The binder covers a surface of a MIP18 family-like domain-containing protein from unclassified Candidatus Omnitrophota. At the centre of this surface lies a helix that mixes charged and nonpolar side chains, with loops beside it. The binder is an antibody Fv, with a heavy chain (HC) and a light chain (LC).

Target sequence: MPTREEVIEAVKQVYDPEIPVNVYDLGLIYEINVQGQKVVLKMTLTSQGCPSARELPDMVRTRIAVLPNVQDVDVQLVWDPAWNPSMISPQGKQILKLEDEY

Starting design: VH: EVKLVESGGGLVKPGGSLKLSCTASGITISNNPISWVRQIPEKRLEWVASIYTSGSTYYPDSVKGRFTISRDNVRNILYLQMSSLRSEDTALYYCARDLFSNYWGQGTLVTVSS VL: DIVMTQAAFSNPVTLGTSASISCRSTKSISNNNNGNNLYWYLQKPGQSPQLLIYQNTNRYSGVPDRFSSSGSGTDFTLRISRVEAEDVGVYYCAQSTGSSYTFGGGTKLEIK

This is the structural model for those sequences.
């Protein structure tokens, strides 16, 4: 059966089309639920207006779908809470050089 | 447990139309990017249409304007509406859950001939 | 439009030796920040294609480690070490960049 950790590693291989950080470290993944051979994931986008970003959920779905013993992937695009830069992980901030002034 | 079954192939004259169906079980079509891929027997594979979960559709130039991919989310069926058919459209047509998957149907044969 | 080019036949190989199959694209197949979206398929006689390699270097589940893929940009190679009789078939490369998908013409693996 797929593990939550395997799903996280798969998601880390998918990058935002404009921001050079994977979608997990960018803070776009809100929930990951592994239900046997089904994965349910909630995610958002940094902006609703970018056409390339609107295909990002399918990139995430596809990358999870290749994991061993995954039969179905339900990637849900949600807008609440709205994404903001504070959701970027420490690793993502390092990559973007957004280190805190403190 | 994922199963894709194509149907609707057959013999059609050049300039004619045909609608292919792909019935899916074990996956929800609206939650998966799904494609039509065709193959001339013992020759190359050619992607001919995709529909993404957003509803966005994509086609290569060779079929753009002649082929339309669509889906019925209630019945879980994928369609390929083909028009202005040409002899070079003769092929075995597969539906497949994206390019990353081993979930391909068996194909349905379309023959375009006078 | 990106064209994927493969030779129609591999050099015939002896069982247990290595084979290489080349794939070349007319343009780099990068997809924004997501790298090369190159895929390899094997189609055995009478079967639908089966996925071997996804996203350039990752083996699909259940694919033996004697299959590997390398390359970048426009030049890619599938290597098969210790070729077995079950490896006979046609090998296709494919790309998915800019929401378009293109397959190579296929390379038939031949055993001496």
């Amino acid at each position: 059966m797929p593990t939550r950790e395997e799903v996280i590693e798969a998601v880390k291989q998918v990058y935002d089309p404009e921001i050079p950080v994977n979608v997990y470290d960018l803070g776009l993944i809100y929930e990951i639920n592994v239900q046997g051979q089904k994965v349910v994931l909630k995610m958002t986008l940094t902006s609703q207006g970018c056409p390339s970003a609107r295909e990002l959920p399918d990139m995430v779905r596809t990358r999870i779908a290749v994991l061993p013993n995954v039969q179905d992937v339900d990637v849900q695009l949600v807008w609440d809470p709205a994404w903001n830069p504070s959701m970027i992980s420490p690793q993502g901030k390092q990559i973007l050089k957004l280190e805190d002034e403190y | 447990e994922v199963k894709l079954v194509e149907s609707g192939g057959g013999l059609v004259k050049p300039g004619g139309s045909l609608k292919l169906s792909c019935t899916a079980s074990g996956i929800t079509i609206s939650n998966n990017p799904i494609s039509w891929v065709r193959q001339i027997p013992e020759k190359r594979l050619e992607w001919v249409a995709s529909i993404y979960t957003s509803g966005s559709t994509y086609y290569p130039d060779s079929v753009k304007g002649r082929f339309t991919i669509s889906r019925d989310n209630v019945r879980n069926i994928l369609y390929l509406q083909m028009s202005s058919l040409r002899s070079e459209d003769t092929a075995l047509y597969y539906c497949a859950r994206d390019l990353f998957s081993n979930y391909w149907g068996q194909g349905t044969l379309v023959t375009v001939s006078s | 439009d990106i064209v994927m080019t493969q030779a129609a036949f591999s050099n015939p190989v002896t069982l247990g030796t290595s084979a290489s199959i080349s794939c070349r694209s007319t343009k780099s197949i990068s997809n924004n920040n997501n790298g090369n979206n190159l895929y390899w398929y094997l189609q055995k006689p009478g079967q639908s294609p089966q996925l071997l390699i996804y996203q350039n270097t990752n083996r699909y589940s259940g694919v033996p480690d004697r299959f590997s893929s390398s390359g970048s940009g426009t030049d890619f190679t599938l290597r098969i070490s210790r070729v077995e009789a079950e490896d006979v078939g046609v090998y296709y490369c494919a790309q998915s960049t800019g929401s378009s998908y293109t397959f190579g013409g296929g390379t038939k693996l031949e055993i001496k």

Numbering runs sequentially along each chain shown, and residues without an HC or LC label belong to the target. All structures and outcomes here are predictions from a model, and none has been checked by experiment.

At the start, HC CDR-H2 sits against the acidic helix residues E55 and D58, while the backbone of HC N31 hydrogen-bonds to R61. HC F100 rests on T62 and V66, and HC R97 reaches the backbone of Q71. LC CDR-L1 lies along the loop from Y15 to P20, and LC Y54, Y60 and S61 cover R63, V66 and P68. Each trial is compared with the baseline, the best design up to that point.

Trial 1 combines HC L99A with LC S99Y, and the design ranks better. Position 99 of the HC, in CDR-H3, has no stable target contact either way. In CDR-L3, the short serine has none either, but LC Y99 reaches E55 and M59. An aromatic ring plausibly suits the methionine and the aliphatic stem of the glutamate. HC S54 and S56 also gain hydrogen bonds to E55, while CDR-L1 loses contact with P17 and P20. The tyrosine is the more visible explanation, though the changes are not tested separately. Both enter the baseline.

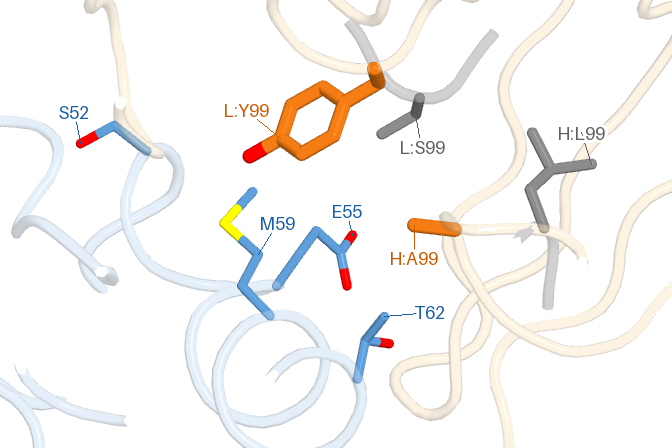
LC S99Y and HC L99A near S52, E55, M59 and T62, with old side chains in gray, new ones in orange and target residues in blue. In every panel, a dashed line is a polar contact in that particular model; the text follows the consensus of the predictions, so the two can differ.

In trial 2, HC Y58N, LC N34G and LC N58Y together give a much lower predicted affinity. In the baseline, HC Y58 lies against E55 and hydrogen-bonds to it and to R54. LC N34 only grazes Q13, V14, Y15 and M59, as LC N58 does R63. The variant cannot be placed reliably on the target, so its contacts are unknown. Shortening HC Y58 may remove a useful reach to the helix, but a glycine can also loosen a loop. The baseline stays.

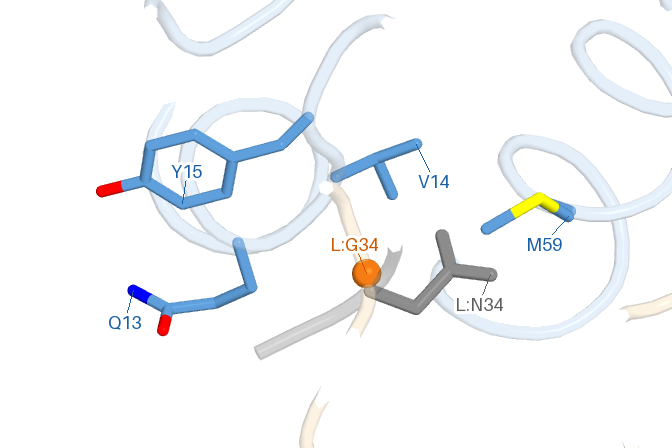
LC N34G beside Q13, V14, Y15 and M59.

Trial 3 makes HC P33H and HC S54N, a pair predicted to be deleterious. The CDR-H1 proline sits against D58, and the CDR-H2 serine hydrogen-bonds to E55. No dependable binding arrangement emerges for the variant. Both replacements are larger and may crowd the helix, and histidine also gives up the backbone rigidity of proline. Neither is kept.

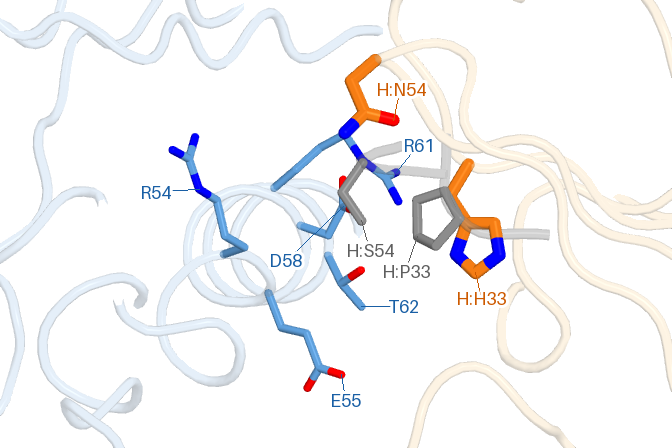
HC P33H and HC S54N facing R54, E55, D58, R61 and T62.

Trial 4, with HC I29L and HC I34M, is superior by the score. Neither CDR-H1 position makes lasting contact with the target before or after, so contacts do not explain the gain. Hydrophobic residues at these positions commonly point into the antibody and support the loop, and the new ones may do that better. Both changes are carried forward.

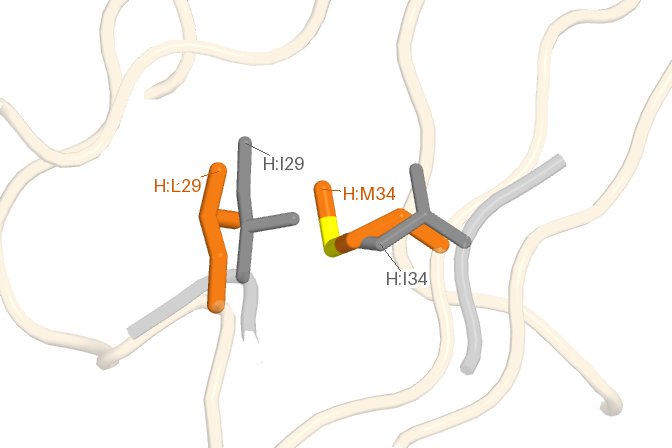
HC I29L and HC I34M, with no target residue near enough to be drawn.

Trial 5 introduces LC N34P and LC Y99R, which are expected to reduce affinity sharply. LC N34 lightly brushes the loop around Y15, while LC Y99 lies against E55 and M59 and now hydrogen-bonds to the backbone of S52. The variant's position on the target is uncertain. Arginine might seem a natural partner for E55, but it lacks the ring that covers M59, and proline may distort CDR-L1. Either could be responsible, and both are discarded.

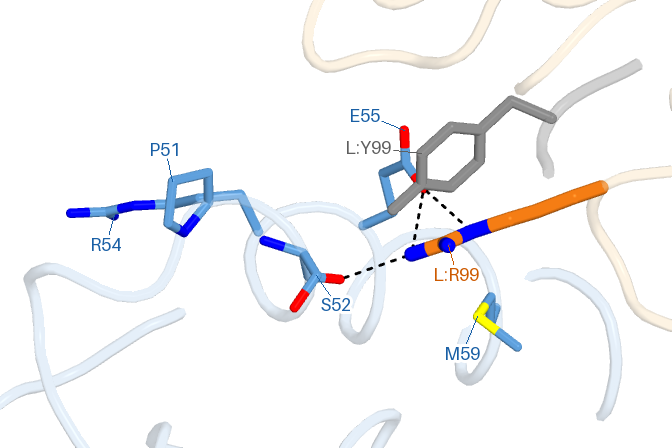
LC Y99R near P51, S52, R54, E55 and M59.

With HC N31Q, HC T53K and LC Y60I, trial 6 ranks far worse. The original residues supply a backbone hydrogen bond to R61, hydrogen bonds to D58 and packing against V66, respectively. The model finds no convincing placement for the variant. Lysine could pair with D58 in principle, but it may be too long for the threonine's space and would bring positive charge near R61. With both chains altered, the cause remains open. The baseline is unchanged.

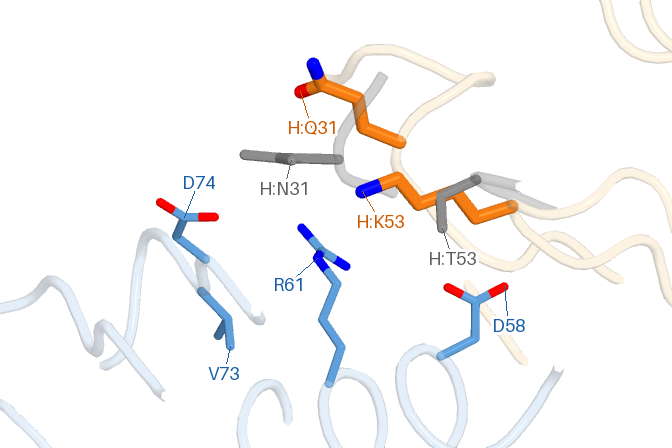
HC T53K and HC N31Q near D58, R61, V73 and D74.

Trial 7 brings together HC N31Y, HC S101L and LC N33Y, and predicted affinity is much higher. Where HC N31 bonds to R61 through its backbone, HC Y31 lies across K38, D72, V73 and D74 on the target's strands and hydrogen-bonds to K38. Tyrosine suits such a patch, offering a flat ring for packing and a hydroxyl for a polar partner. In CDR-L1, a glancing asparagine contact with Y15 gives way to tyrosine packing against Y15 and P20. HC position 101 has no persistent target contact as either residue.

The binder also shifts. HC G26 and I27 engage Q71, and the backbone of HC T28 bonds to D72. In exchange, HC P33 and T53 move from D58 to R61, and HC Y52 leaves E55. The broader grip of CDR-H1 probably contributes, but the gain belongs to the three changes jointly, and all join the baseline.

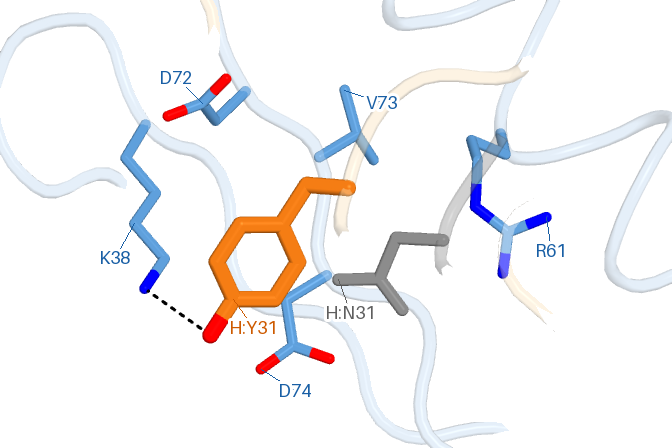
HC N31Y among K38, R61, D72, V73 and D74.

Trial 8 pairs HC T28I with LC Y99D and is markedly inferior by the score. Isoleucine keeps the backbone bond to D72 and rests against it, but has no hydroxyl for the threonine's side-chain bond. LC Y99, which in this baseline contacts E55 and hydrogen-bonds to D58, becomes an aspartate with no stable partner. A short, negative side chain is probably a poor match for this acidic patch. The HC N32 bond to Q71 also disappears. The pair is dropped.

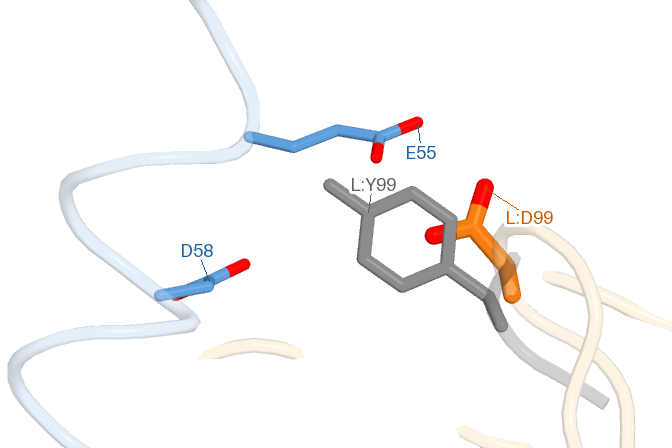
LC Y99D opposite E55 and D58.

In trial 9, HC Y31N and LC Y99T are predicted to be strongly deleterious. The restored asparagine leaves the strands and resumes its backbone bond to R61, while the threonine no longer engages E55 or D58. HC I27 and T28 release Q71 and D72, and earlier helix contacts return. Since threonine is uncharged, the loss of contact at LC 99 suggests that reach matters as well as charge. The baseline keeps both tyrosines.

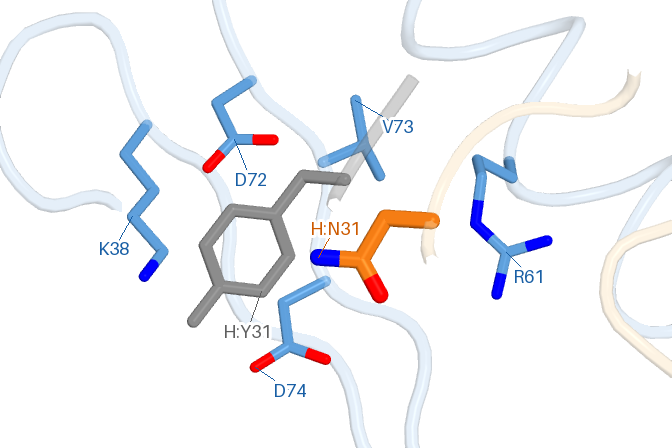
HC Y31N near K38, R61, D72, V73 and D74.

Trial 10 applies HC N32Q, HC F100L and LC S61P, and the result ranks much worse. HC N32 hydrogen-bonds to D72 and the backbone of Q71, whereas the longer glutamine merely skims R61. Leucine retains the phenylalanine's contact with T62 but not with V66, and the proline meets V66 where serine meets P68. The binder shifts, and CDR-H1 lets go of Q71 and D72 even though HC Y31 is present. That grip therefore seems to need more than the tyrosine. None of the changes is retained.

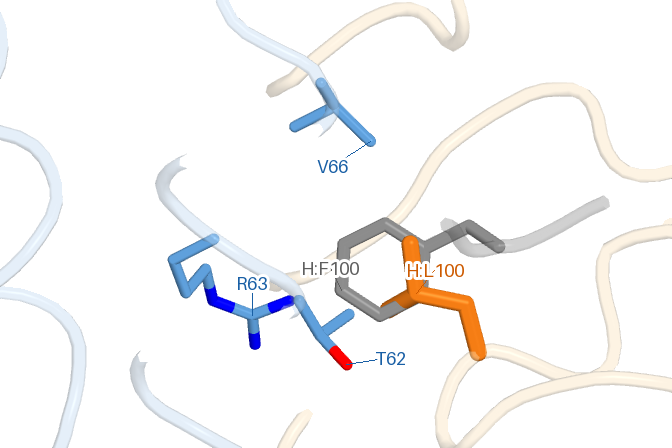
HC F100L beside T62, R63 and V66.

For trial 11, the changes are HC G26H, HC R97T and LC Y60T, and predicted affinity falls steeply. In the baseline, HC G26 bonds to Q71 through its backbone and LC Y60 covers V66. HC R97 lies against A65 and hydrogen-bonds to the backbones of A65, V70 and Q71. Arginine's long, donor-rich side chain is well suited to gathering backbone carbonyls, which threonine probably cannot reach. The variant has no reliable placement, so this remains an inference. The baseline holds.

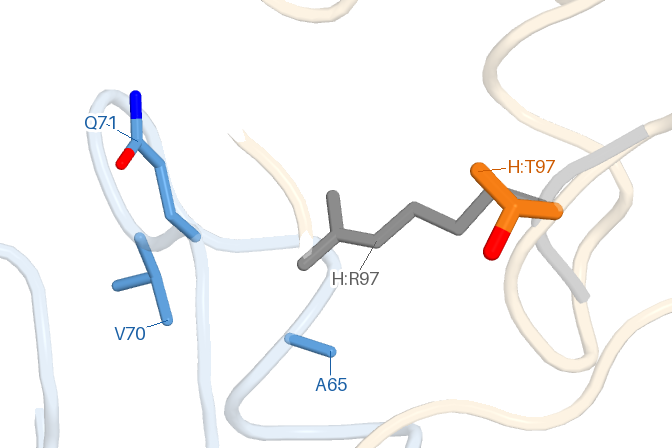
HC R97T near A65, V70 and Q71, with the variant overlaid on the baseline's pose.

Trial 12 tests HC A99M with LC Y60V and is expected to reduce affinity greatly. HC A99 now sits against A65, and LC Y60 against V66. How the variant would dock is unclear. Methionine may overfill the space by the helix, although the start accommodates leucine here in a different pose, and valine may fall short of V66. Both are set aside.

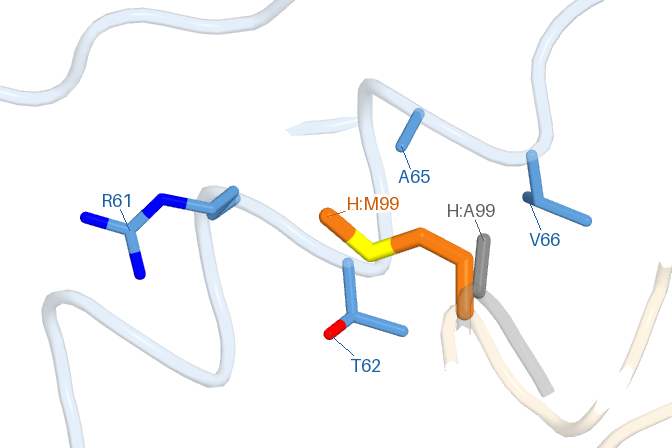
HC A99M near R61, T62, A65 and V66, with the variant superimposed on the baseline's pose.

Trial 13 consists of HC Y31N and HC T53S, and it is far inferior by the score. The asparagine again trades the strand patch for a backbone bond to R61. Serine keeps a hydrogen bond to R61 and adds bonds to D58, but loses the threonine's packing. The binder moves back toward E55 and D58, giving up CDR-H1 contacts with Q71 and D72. The new helix bonds apparently do not compensate, and the baseline stands.

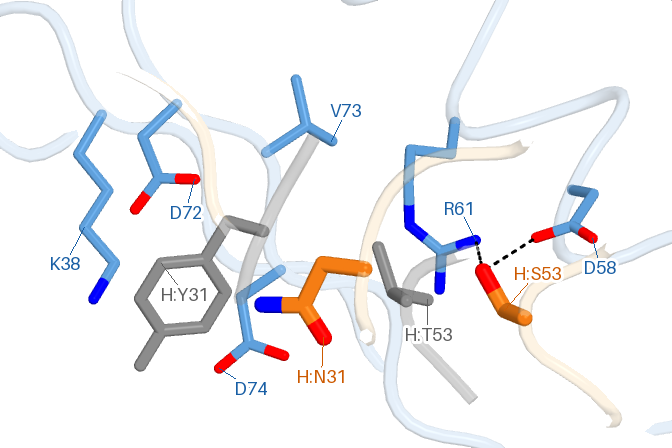
HC Y31N and HC T53S with K38, D58, R61, D72, V73 and D74.

In trial 14, HC I27L, HC T53I and LC Y33F rank far worse. Leucine only brushes Q71 and D72, where the original isoleucine sits firmly against Q71. At HC 53, isoleucine cannot repeat the hydroxyl's bond to R61 and hardly meets it. LC F33 contacts M59 instead of Y15 and P20, and HC Y31, N32 and R97 each lose some contact. These modest substitutions suggest that side-chain branching and hydroxyls matter to the fit, though their effects cannot be separated. They are not adopted.

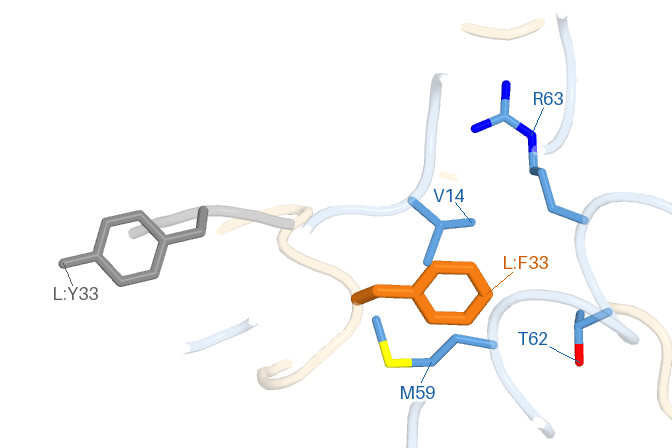
LC Y33F near V14, M59, T62 and R63, with the baseline binder overlaid on the variant's pose.

Trial 15 makes HC G26L and HC Y31H, for a much lower predicted affinity. Leucine loses the glycine's backbone bond to Q71 and makes only faint contact there. Histidine reaches D74 and bonds to R61 through its backbone, but misses K38, D72 and V73. HC I27 and T28 disengage as HC P33 and T53 return to D58. The smaller ring seems unable to span the strand patch, and replacing glycine may also strain the loop. The baseline remains.

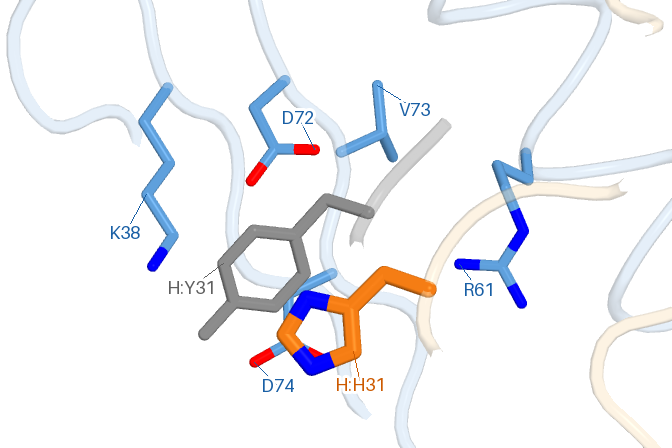
HC Y31H near K38, R61, D72, V73 and D74.

The best design overall is the one from trial 7. It carries HC I29L, N31Y, I34M, L99A and S101L with LC N33Y and S99Y, ranks far better than the start, and has a confidently predicted interface.

Final design: VH: EVKLVESGGGLVKPGGSLKLSCTASGITLSYNPMSWVRQIPEKRLEWVASIYTSGSTYYPDSVKGRFTISRDNVRNILYLQMSSLRSEDTALYYCARDAFLNYWGQGTLVTVSS VL: DIVMTQAAFSNPVTLGTSASISCRSTKSISNNYNGNNLYWYLQKPGQSPQLLIYQNTNRYSGVPDRFSSSGSGTDFTLRISRVEAEDVGVYYCAQSTGYSYTFGGGTKLEIK

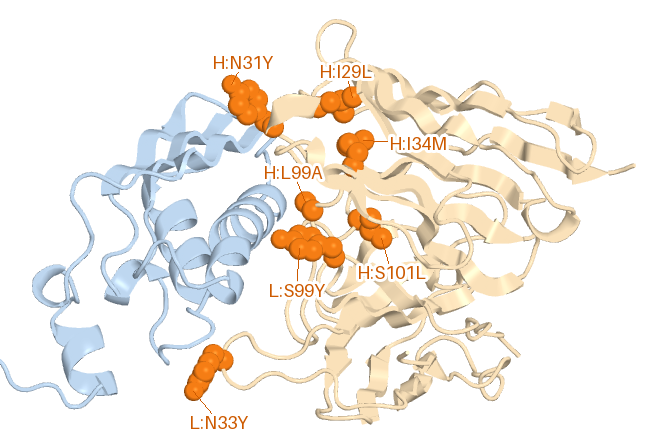
The whole final complex, with the target in pale blue, the binder in pale orange and side chains that differ from the start as orange spheres.

The predictions favor a binder that spans the helix and holds the surfaces on both sides, with the caution that every trial changes several residues at once. They favor tyrosine at HC 31 for the K38 and D72 to D74 patch, at LC 33 for Y15 and P20, and at LC 99 for E55 and D58. Around Q71 and D72, the preferred pattern is glycine at HC 26, isoleucine at HC 27, short hydrogen-bonding side chains at HC 28 and 32, and arginine at HC 97 to reach the target backbone. Along the helix, it is threonine at HC 53 for R61, a small residue at HC 99 against A65, and aromatic rings at HC 100 and LC 60 over V66.

The predictions argue against shrinking these aromatic residues, putting a charge at LC 99, removing the hydroxyls at HC 28 and 53, or trading the CDR-H1 grip on Q71 and D72 for more contact with the acidic part of the helix.